# Reading a nanobody's interface with a haloacid dehalogenase

The surface this nanobody covers on its target, a bacterial haloacid dehalogenase, combines loops carrying aspartates and asparagines with helices that offer aliphatic and aromatic side chains.

Target sequence: MKKLYIFDMGGVLCCDFNDIPVISAYLGITEENFFVCAGGNFRELLDGKINSNEFWVRFSLRYGKKVKEELFGKFFNPGIIQGTKDIIEQLRNNSRVVCGTNTIDSHYYYLLNQGSYEIFDEVYASNLMGISKPDPDFYWHILRSECVKPEEAVFIDDTEENVLSAQKIGINSILFTDSDSLKTGLKN

Starting nanobody: EVQLVESGGGVVQPGGSLRLSCAASGFTISDYGMYWYRQAAGIERELIASIYSNGKTFYVDSVKGRFTISRDNSENTMYLQMNSLRAEDTGLYYCAKPPRLSASIYEYYGDNILVWGQGTLVTVSS

Backbone model:
């Protein structure tokens, strides 16, 4: 048993994310044109340097038409991966389990209001920290806040780059593909 | 290997109906949000409908009320029921999925590539 388990949210505990294709269709533009209008504001949004309302103000200038409501929240409909939820509940009997997520304000507050984060002992969200995966400082912030060494933690994420970065600092890291494989990987 | 195979396209009169199927293999369809796109001649693909893993749906205005997206998890298959078809519905219809189980596809900003089927042709002719 390790002292700390750090779980990703998207693609690990939560599934389904139909924001950009749906938002683009709602706005009457292609997904390519959506990214042109967004520019570098996605990174700033992820790091919490701007909020989603500010994102849409800046987007509107490039889009050429006022976006009148916050669309990331409007079209956010995540599901729960029950197998991961069951694993987290079992791990919490004997260990501290926290969330380490790259997210934005509208998605964060949606999940918070739904109670989706209550399964975790603590949540470390990129928009609140000002740091995102795969930046090594994301993991160091969590480790220092939790008062654990890298070798005392396990990191679970569905993104290979995030897993590799955690491994480089000495965290036992698992690339998530499905909850059955995770359950096996956790047993030794 | 992940594969999406569309079927059910054909020639139909205005006002008619068709049911498209998207058979999925290499992944569990219920774990993903799934999409239907269409491509009319000479224009880019456009999203027309989606179904979330929780069963909630989205439709663009041009098909809302006429098209119904659904899935059968036991058959690992998504459907598009198309009613009251119009000439402007003519095109190549594709199903698509996100590349991973992420909560949001913009976590792949810069690498936002959907996985596509081959398409099935729908022709609405008077």
């Amino acid at each position: 048993m390790k002292k700390l388990y750090i779980f990703d949210m998207g693609g690990v505990l939560c599934c389904d994310f139909n924001d950009i294709p749906v938002i683009s269709a709602y706005l009457g533009i292609t997904e390519e044109n959506f990214f042109v209008c967004a520019g570098g504001n996605f990174r700033e949004l992820l790091d919490g340097k701007i909020n989603s309302n500010e994102f849409w103000v800046r987007f509107s200038l490039r889009y050429g038409k006022k976006v009148k409501e916050e669309l990331f929240g409007k079209f956010f409909n995540p599901g729960i991966i029950q197998g991961t939820k069951d694993i987290i509940e079992q791990l919490r009997n004997n260990s501290r389990v926290v969330c380490g997520t790259n997210t934005i304000d509208s998605h964060y507050y949606y999940l918070l209001n739904q109670g989706s984060y209550e399964i975790f002992d603590e949540v470390y969200a990129s928009n609140l920290m000002g740091i995102s995966k795969p930046d090594p400082d994301f993991y160091w912030h969590i480790l220092r806040s939790e008062c654990v060494k890298p070798e005392e933690a396990v990191f679970i994420d569905d993104t290979e780059e995030n897993v590799l970065s955690a491994q480089k600092i000495g965290i036992n890291s698992i690339l998530f593909t499905d909850s059955d494989s995770l359950k096996t990987g956790l047993k030794n | 290997e992940v594969q999406l195979v569309e079927s059910g396209g054909g020639v139909v009169q205005p006002g008619g109906s068709l049911r498209l199927s998207c058979a999925a293999s290499g992944f569990t369809i219920s774990d993903y949000g799934m999409y239907w796109y269409r491509q009319a001649a000479g224009i880019e693909r456009e999203l027309i409908a989606s179904i979330y893993s929780n069963g909630k749906t989205f439709y663009v205005d041009s098909v809302k009320g006429r098209f119904t997206i659904s899935r059968d998890n036991s058959e690992n298959t998504m459907y598009l029921q198309m009613n009251s078809l119009r000439a402007e519905d003519t095109g190549l219809y594709y199903c698509a999925k996100p590349p991973r189980l992420s909560a949001s596809i913009y976590e792949y900003y810069g690498d936002n590539i959907l996985v596509w089927g081959q398409g099935t042709l729908v022709t609405v002719s008077s």

Numbering runs sequentially along each chain, without an antibody scheme. Every structure and binding effect here comes from computation rather than measurement.

At the start, the binder's CDR1 and CDR2 meet target D16, with CDR2 also reaching F75 and N77. Its framework lies against target P21, V22 and A25, while CDR3 spreads from target F35 to D158. Each mutant applies swaps to the running best, initially the starting nanobody, and is compared with it.

## 1. G33→L + Y52→E + Y106→A

Does G33→L + Y52→E + Y106→A improve complementarity with the target? No, predicted binding worsens sharply.

Binder Y52 lies against target D16 and N77 and hydrogen-bonds to the F75 backbone. Glutamate bonds to N77 instead, but brings negative charge close to target D16 and D19. Binder A106 touches target L46, giving up the tyrosine's contacts with I104 and H107, while binder L33 adds packing against target N18. Repulsion and lost aromatic surface are plausible causes, though neither is isolated.

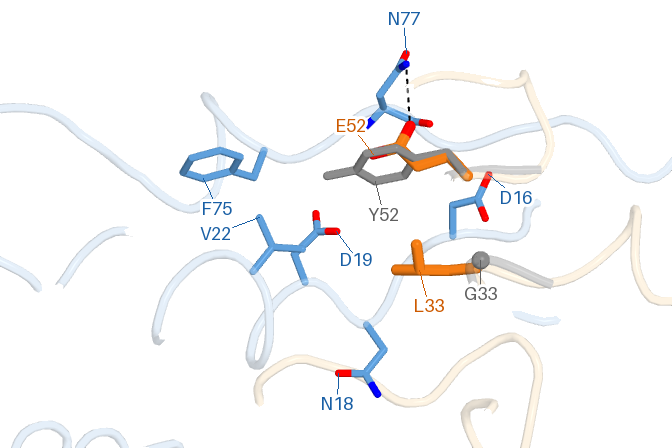
Y52→E and G33→L near target D16, N18, D19 and N77, with old side chains gray, new ones orange and target residues blue. Each close-up shows one of several predicted models, with close polar atoms joined by dashes; the text follows the consensus of the predictions, so the two can differ.

## 2. K56→Q + L101→H + A103→T

Does the K56→Q + L101→H + A103→T mutant gain or lose affinity? Neither; predicted affinity is about the same.

Binder Q56 preserves the hydrogen bond to target N77. Binder H101 loses leucine's packing against target G11, and binder S102 lets go of target D158, but the new threonine bonds to the backbone of target G10. Gains and losses may cancel.

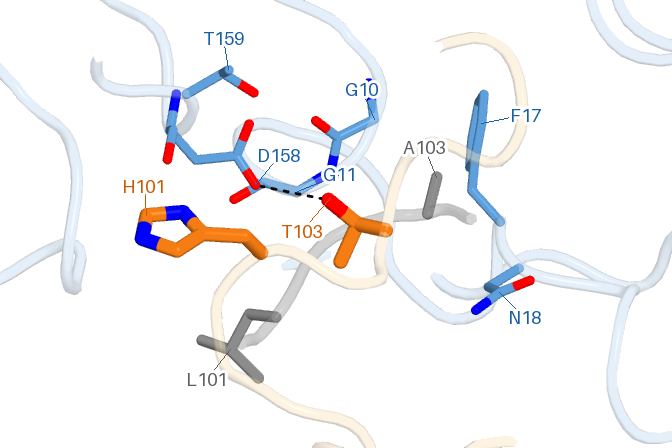
L101→H and A103→T near target G10, G11 and D158, with the old binder laid onto the new pose.

## 3. R100→K

Is the R100→K mutant a stronger binder? No, it is predicted to bind about as well.

Arginine makes a salt bridge with target D158 and a hydrogen bond to T159. Lysine instead rests against D158 and bonds to its backbone. Both are positively charged, which may suffice beside this acidic loop.

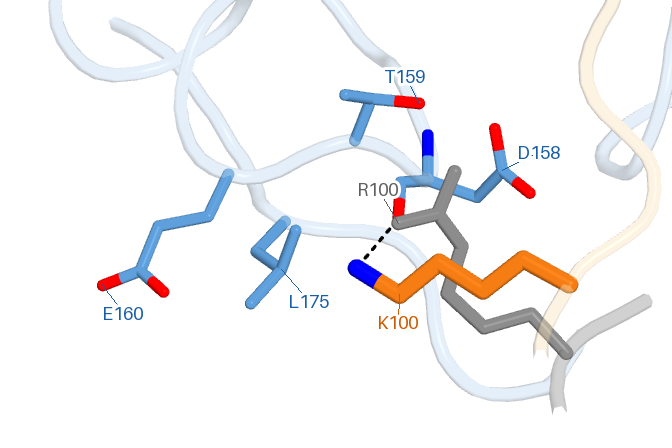
R100→K beside target D158, T159 and E160.

## 4. Y109→F

Does Y109→F reduce affinity for the target? No, it leaves computed affinity essentially as is.

Either ring lies against target F35 and F42, so the hydroxyl appears dispensable. The starting nanobody remains the running best.

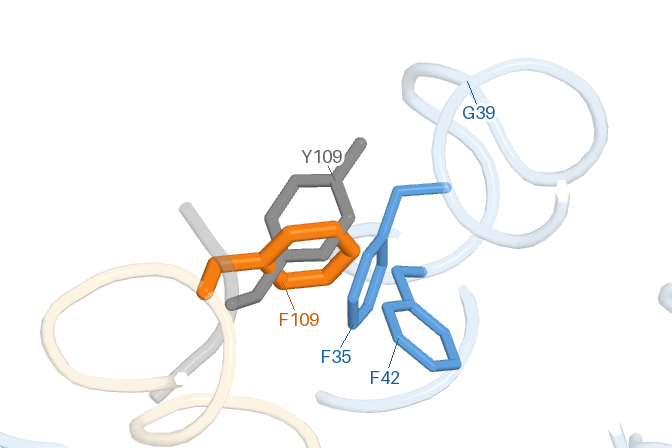
Y109→F beside target F35 and F42.

## 5. G33→K + S50→I + Y52→N

Does G33→K + S50→I + Y52→N make the surfaces fit better? No, modelled binding is far worse.

Lysine adds a salt bridge to target D19, and isoleucine packs against target V22, which serine only grazed. Asparagine, however, loses the tyrosine's packing against target D16 and N77 and its bond to F75. Suspicion falls on removing binder Y52, although both mutants lacking it also change position 33.

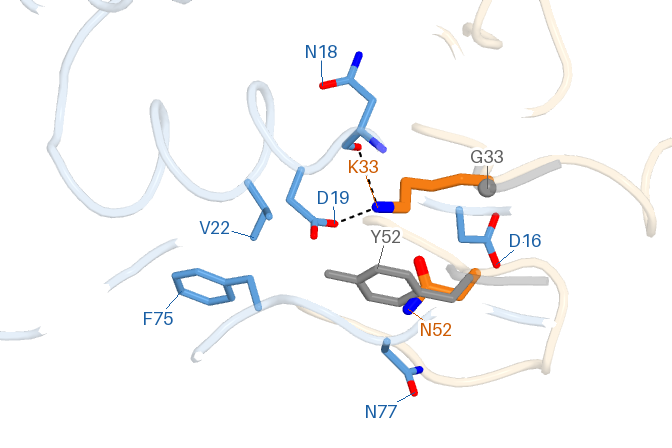
Y52→N and G33→K among target D16, D19, F75 and N77.

## 6. G33→H

Is affinity gained or lost with G33→H? Predicted affinity is gained, and this mutant becomes the running best.

Glycine's backbone bonds to target D16, whereas histidine in this model only brushes D16, N18, D19 and V22. Nearby, binder N54 takes over from K56 in bonding to target N77. These contacts do not clearly explain the gain.

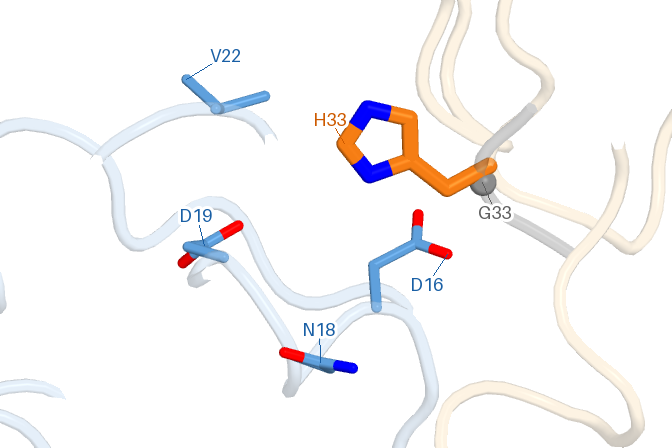
G33→H near target D16, N18, D19 and V22.

## 7. S53→K

Does S53→K make a stronger binder? No, it is predicted to be much weaker.

Serine hydrogen-bonds to target D16 through both backbone and side chain. Lysine abandons those bonds and reaches target C15 and the I80 backbone. Since this swap comes alone, it suggests that a small hydroxyl beside D16 is worth more than a long reach.

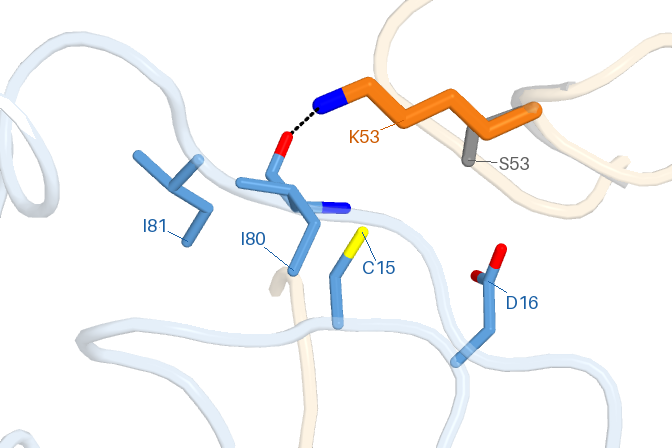
S53→K with target C15, D16 and I80.

## 8. I29→F

Does I29→F lower the binder's affinity? No, it raises predicted affinity, and F29 joins H33 in the running best.

Neither side chain makes lasting contact with the target. Elsewhere, binder I113 now meets target E31, and binder L114 meets target P21. The larger residue may adjust the nanobody's own packing and so its loops, but that is an inference.

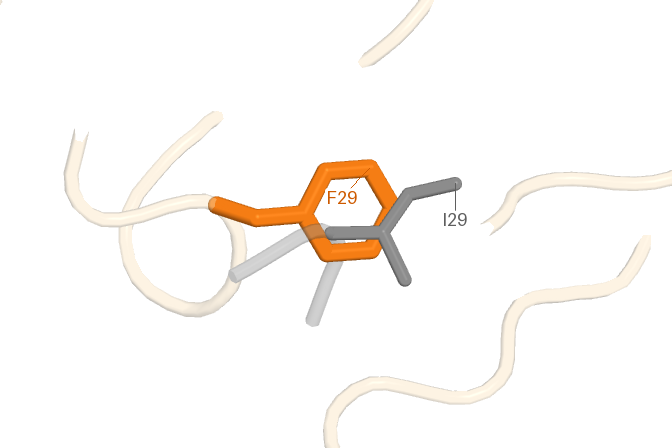
I29→F, with no target residue close enough to draw.

## 9. F58→Q

Does F58→Q improve complementarity at the interface? No, predicted binding worsens.

Phenylalanine covers a hydrophobic patch formed by target V22, A25 and F75. Glutamine retains V22 and F75 but loses A25, and its polar amide probably suits this greasy surface less well.

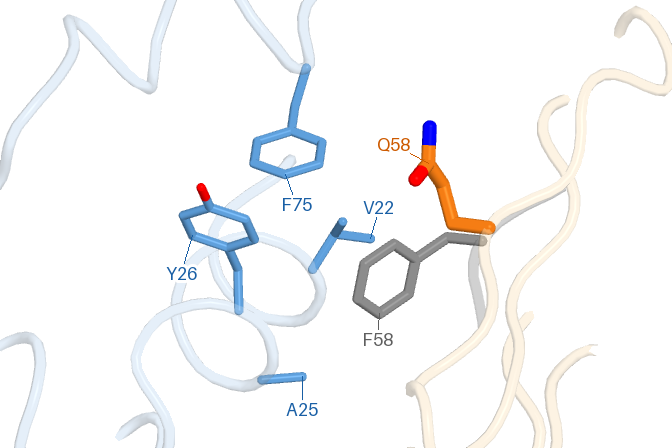
F58→Q facing target V22, A25, Y26 and F75.

## 10. N54→L + P98→N + E107→K

Which way does affinity move with N54→L + P98→N + E107→K? It is predicted to rise, and all three swaps enter the running best.

Binder L54 trades a hydrogen bond to target N77 for packing against G79. Where proline had no stable contact, binder N98 touches and hydrogen-bonds to target N18. The charge reversal at binder position 107 switches its salt bridge from target R43 to E161. Any of these could contribute.

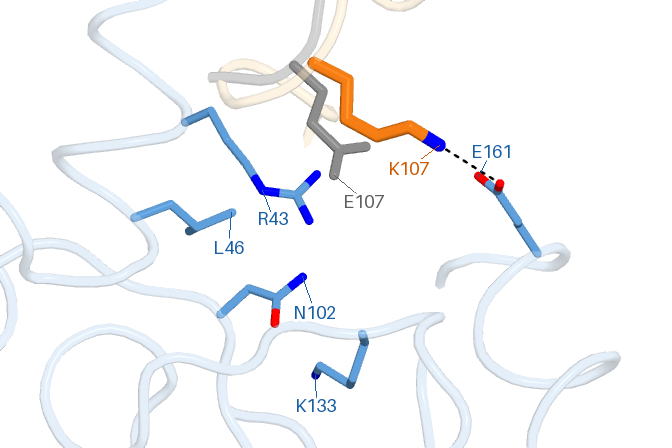
E107→K with target R43 and E161.

## 11. Y109→L

Is Y109→L a tighter binder? No, it is expected to bind about as well, and tyrosine stays.

In the running best, binder Y109 rests against target E31, E32 and F35. Leucine keeps only F35, while new hydrogen bonds appear elsewhere. Since tyrosine, phenylalanine and leucine all reach F35, hydrophobic contact there may be enough.

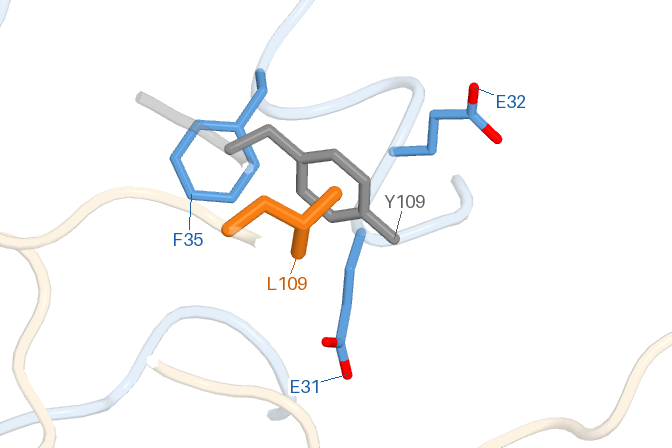
Y109→L beside target E31, E32 and F35.

## 12. L101→G

Does L101→G cost the binder affinity? Yes, it reduces predicted affinity.

Leucine fits against target G11, whereas glycine scarcely reaches that loop. Mutant 2 lost the same packing without penalty, so its accompanying swaps may have compensated, or glycine may additionally loosen CDR3.

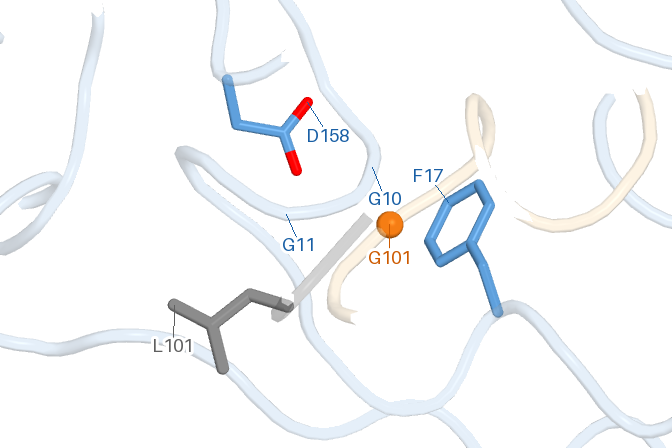
L101→G near target G10, G11, F17 and D158, with the old binder laid onto the new pose.

## 13. H33→V + Y52→S + S53→R

Does H33→V + Y52→S + S53→R give a better match to the target? No, computed binding falls steeply.

Valine keeps the backbone bond to target D16 that histidine makes in the running best. Binder S52 only skims target N77, losing the tyrosine's packing and hydrogen bond, and binder R53 leaves target D16 for C15. This echoes earlier losses at both positions, though their shares cannot be separated.

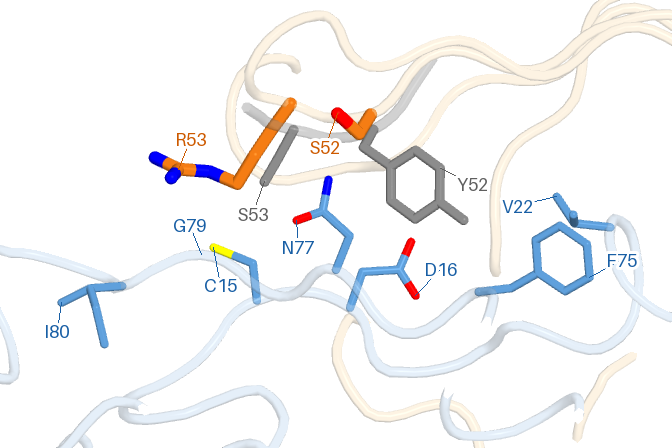
S53→R and Y52→S among target C15, D16, F75 and N77.

## 14. L114→F

Does the L114→F mutant gain or lose affinity? It loses a great deal of predicted affinity.

Leucine lies only lightly against target P21, and phenylalanine packs more fully there. Binder Y109 comes away from target E31 and E32, but mutant 11 tolerated losing those contacts. The contacts leave the drop unexplained; perhaps the ring crowds CDR3.

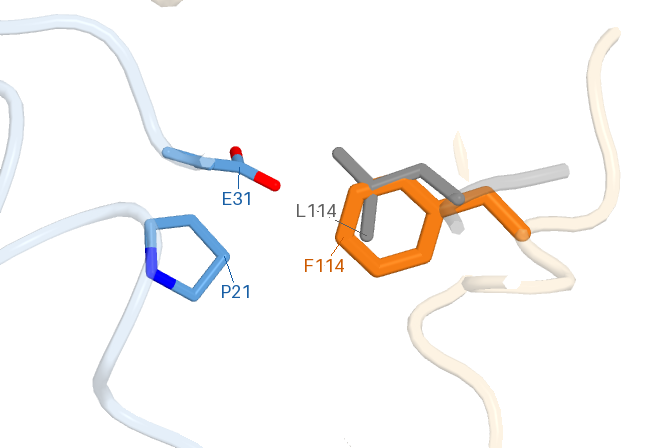
L114→F near target P21 and E31.

## 15. N98→S

Does the N98→S mutant bind more strongly? No, it is modelled as a far weaker binder.

Serine still hydrogen-bonds to target N18 but lacks asparagine's packing against it, and binder Y109 again leaves target E31 and E32. The longer amide may fill space and support CDR3 in a way the hydroxyl cannot.

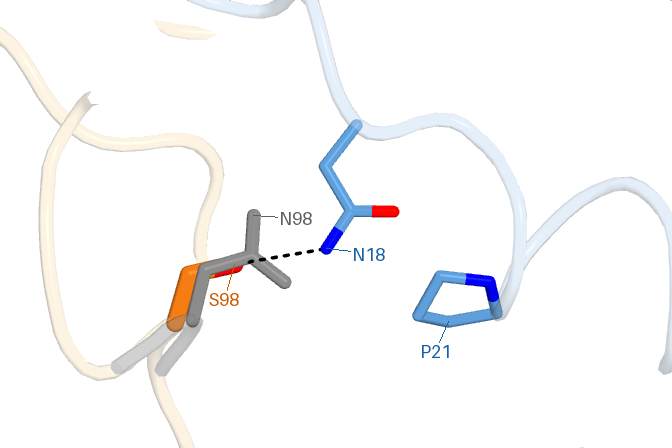
N98→S beside target N18 and P21.

## What the target wants

The overall best is mutant 10, carrying I29→F + G33→H + N54→L + P98→N + E107→K. It is predicted to bind far better than the start, with a confidently modelled interface.

Final nanobody: EVQLVESGGGVVQPGGSLRLSCAASGFTFSDYHMYWYRQAAGIERELIASIYSLGKTFYVDSVKGRFTISRDNSENTMYLQMNSLRAEDTGLYYCAKNPRLSASIYKYYGDNILVWGQGTLVTVSS

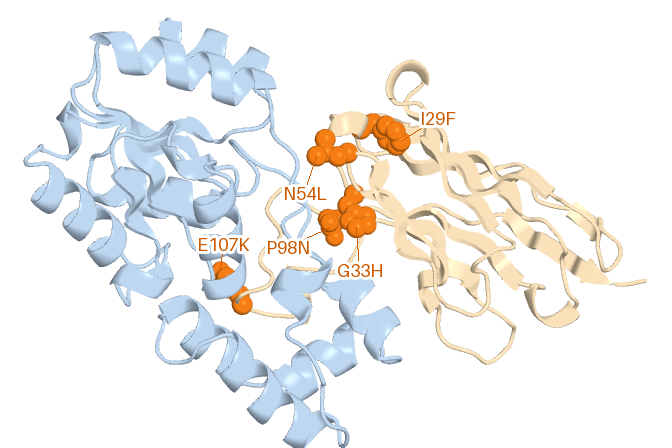
The whole final complex, target pale blue and binder pale orange, with side chains that differ from the start as orange spheres.

Along the target loop bearing D16 and N18, the predictions favor well-fitted hydrogen bonders: serine at binder position 53, asparagine at 98 and, on evidence from combined swaps only, tyrosine at 52. They favor binder F58 over the hydrophobic patch and binder L101 against target G11. Binder H33 and F29 each help for uncertain reasons, while L54 and K107 are supported only as part of a group.

Binder position 100 accepts arginine or lysine, and 109 accepts aromatic or aliphatic contact with target F35. The predictions disfavor long basic side chains at binder position 53, glutamine at 58, shortening 98 to serine, glycine at 101, phenylalanine at 114 and, probably, negative charge beside target D16 and D19.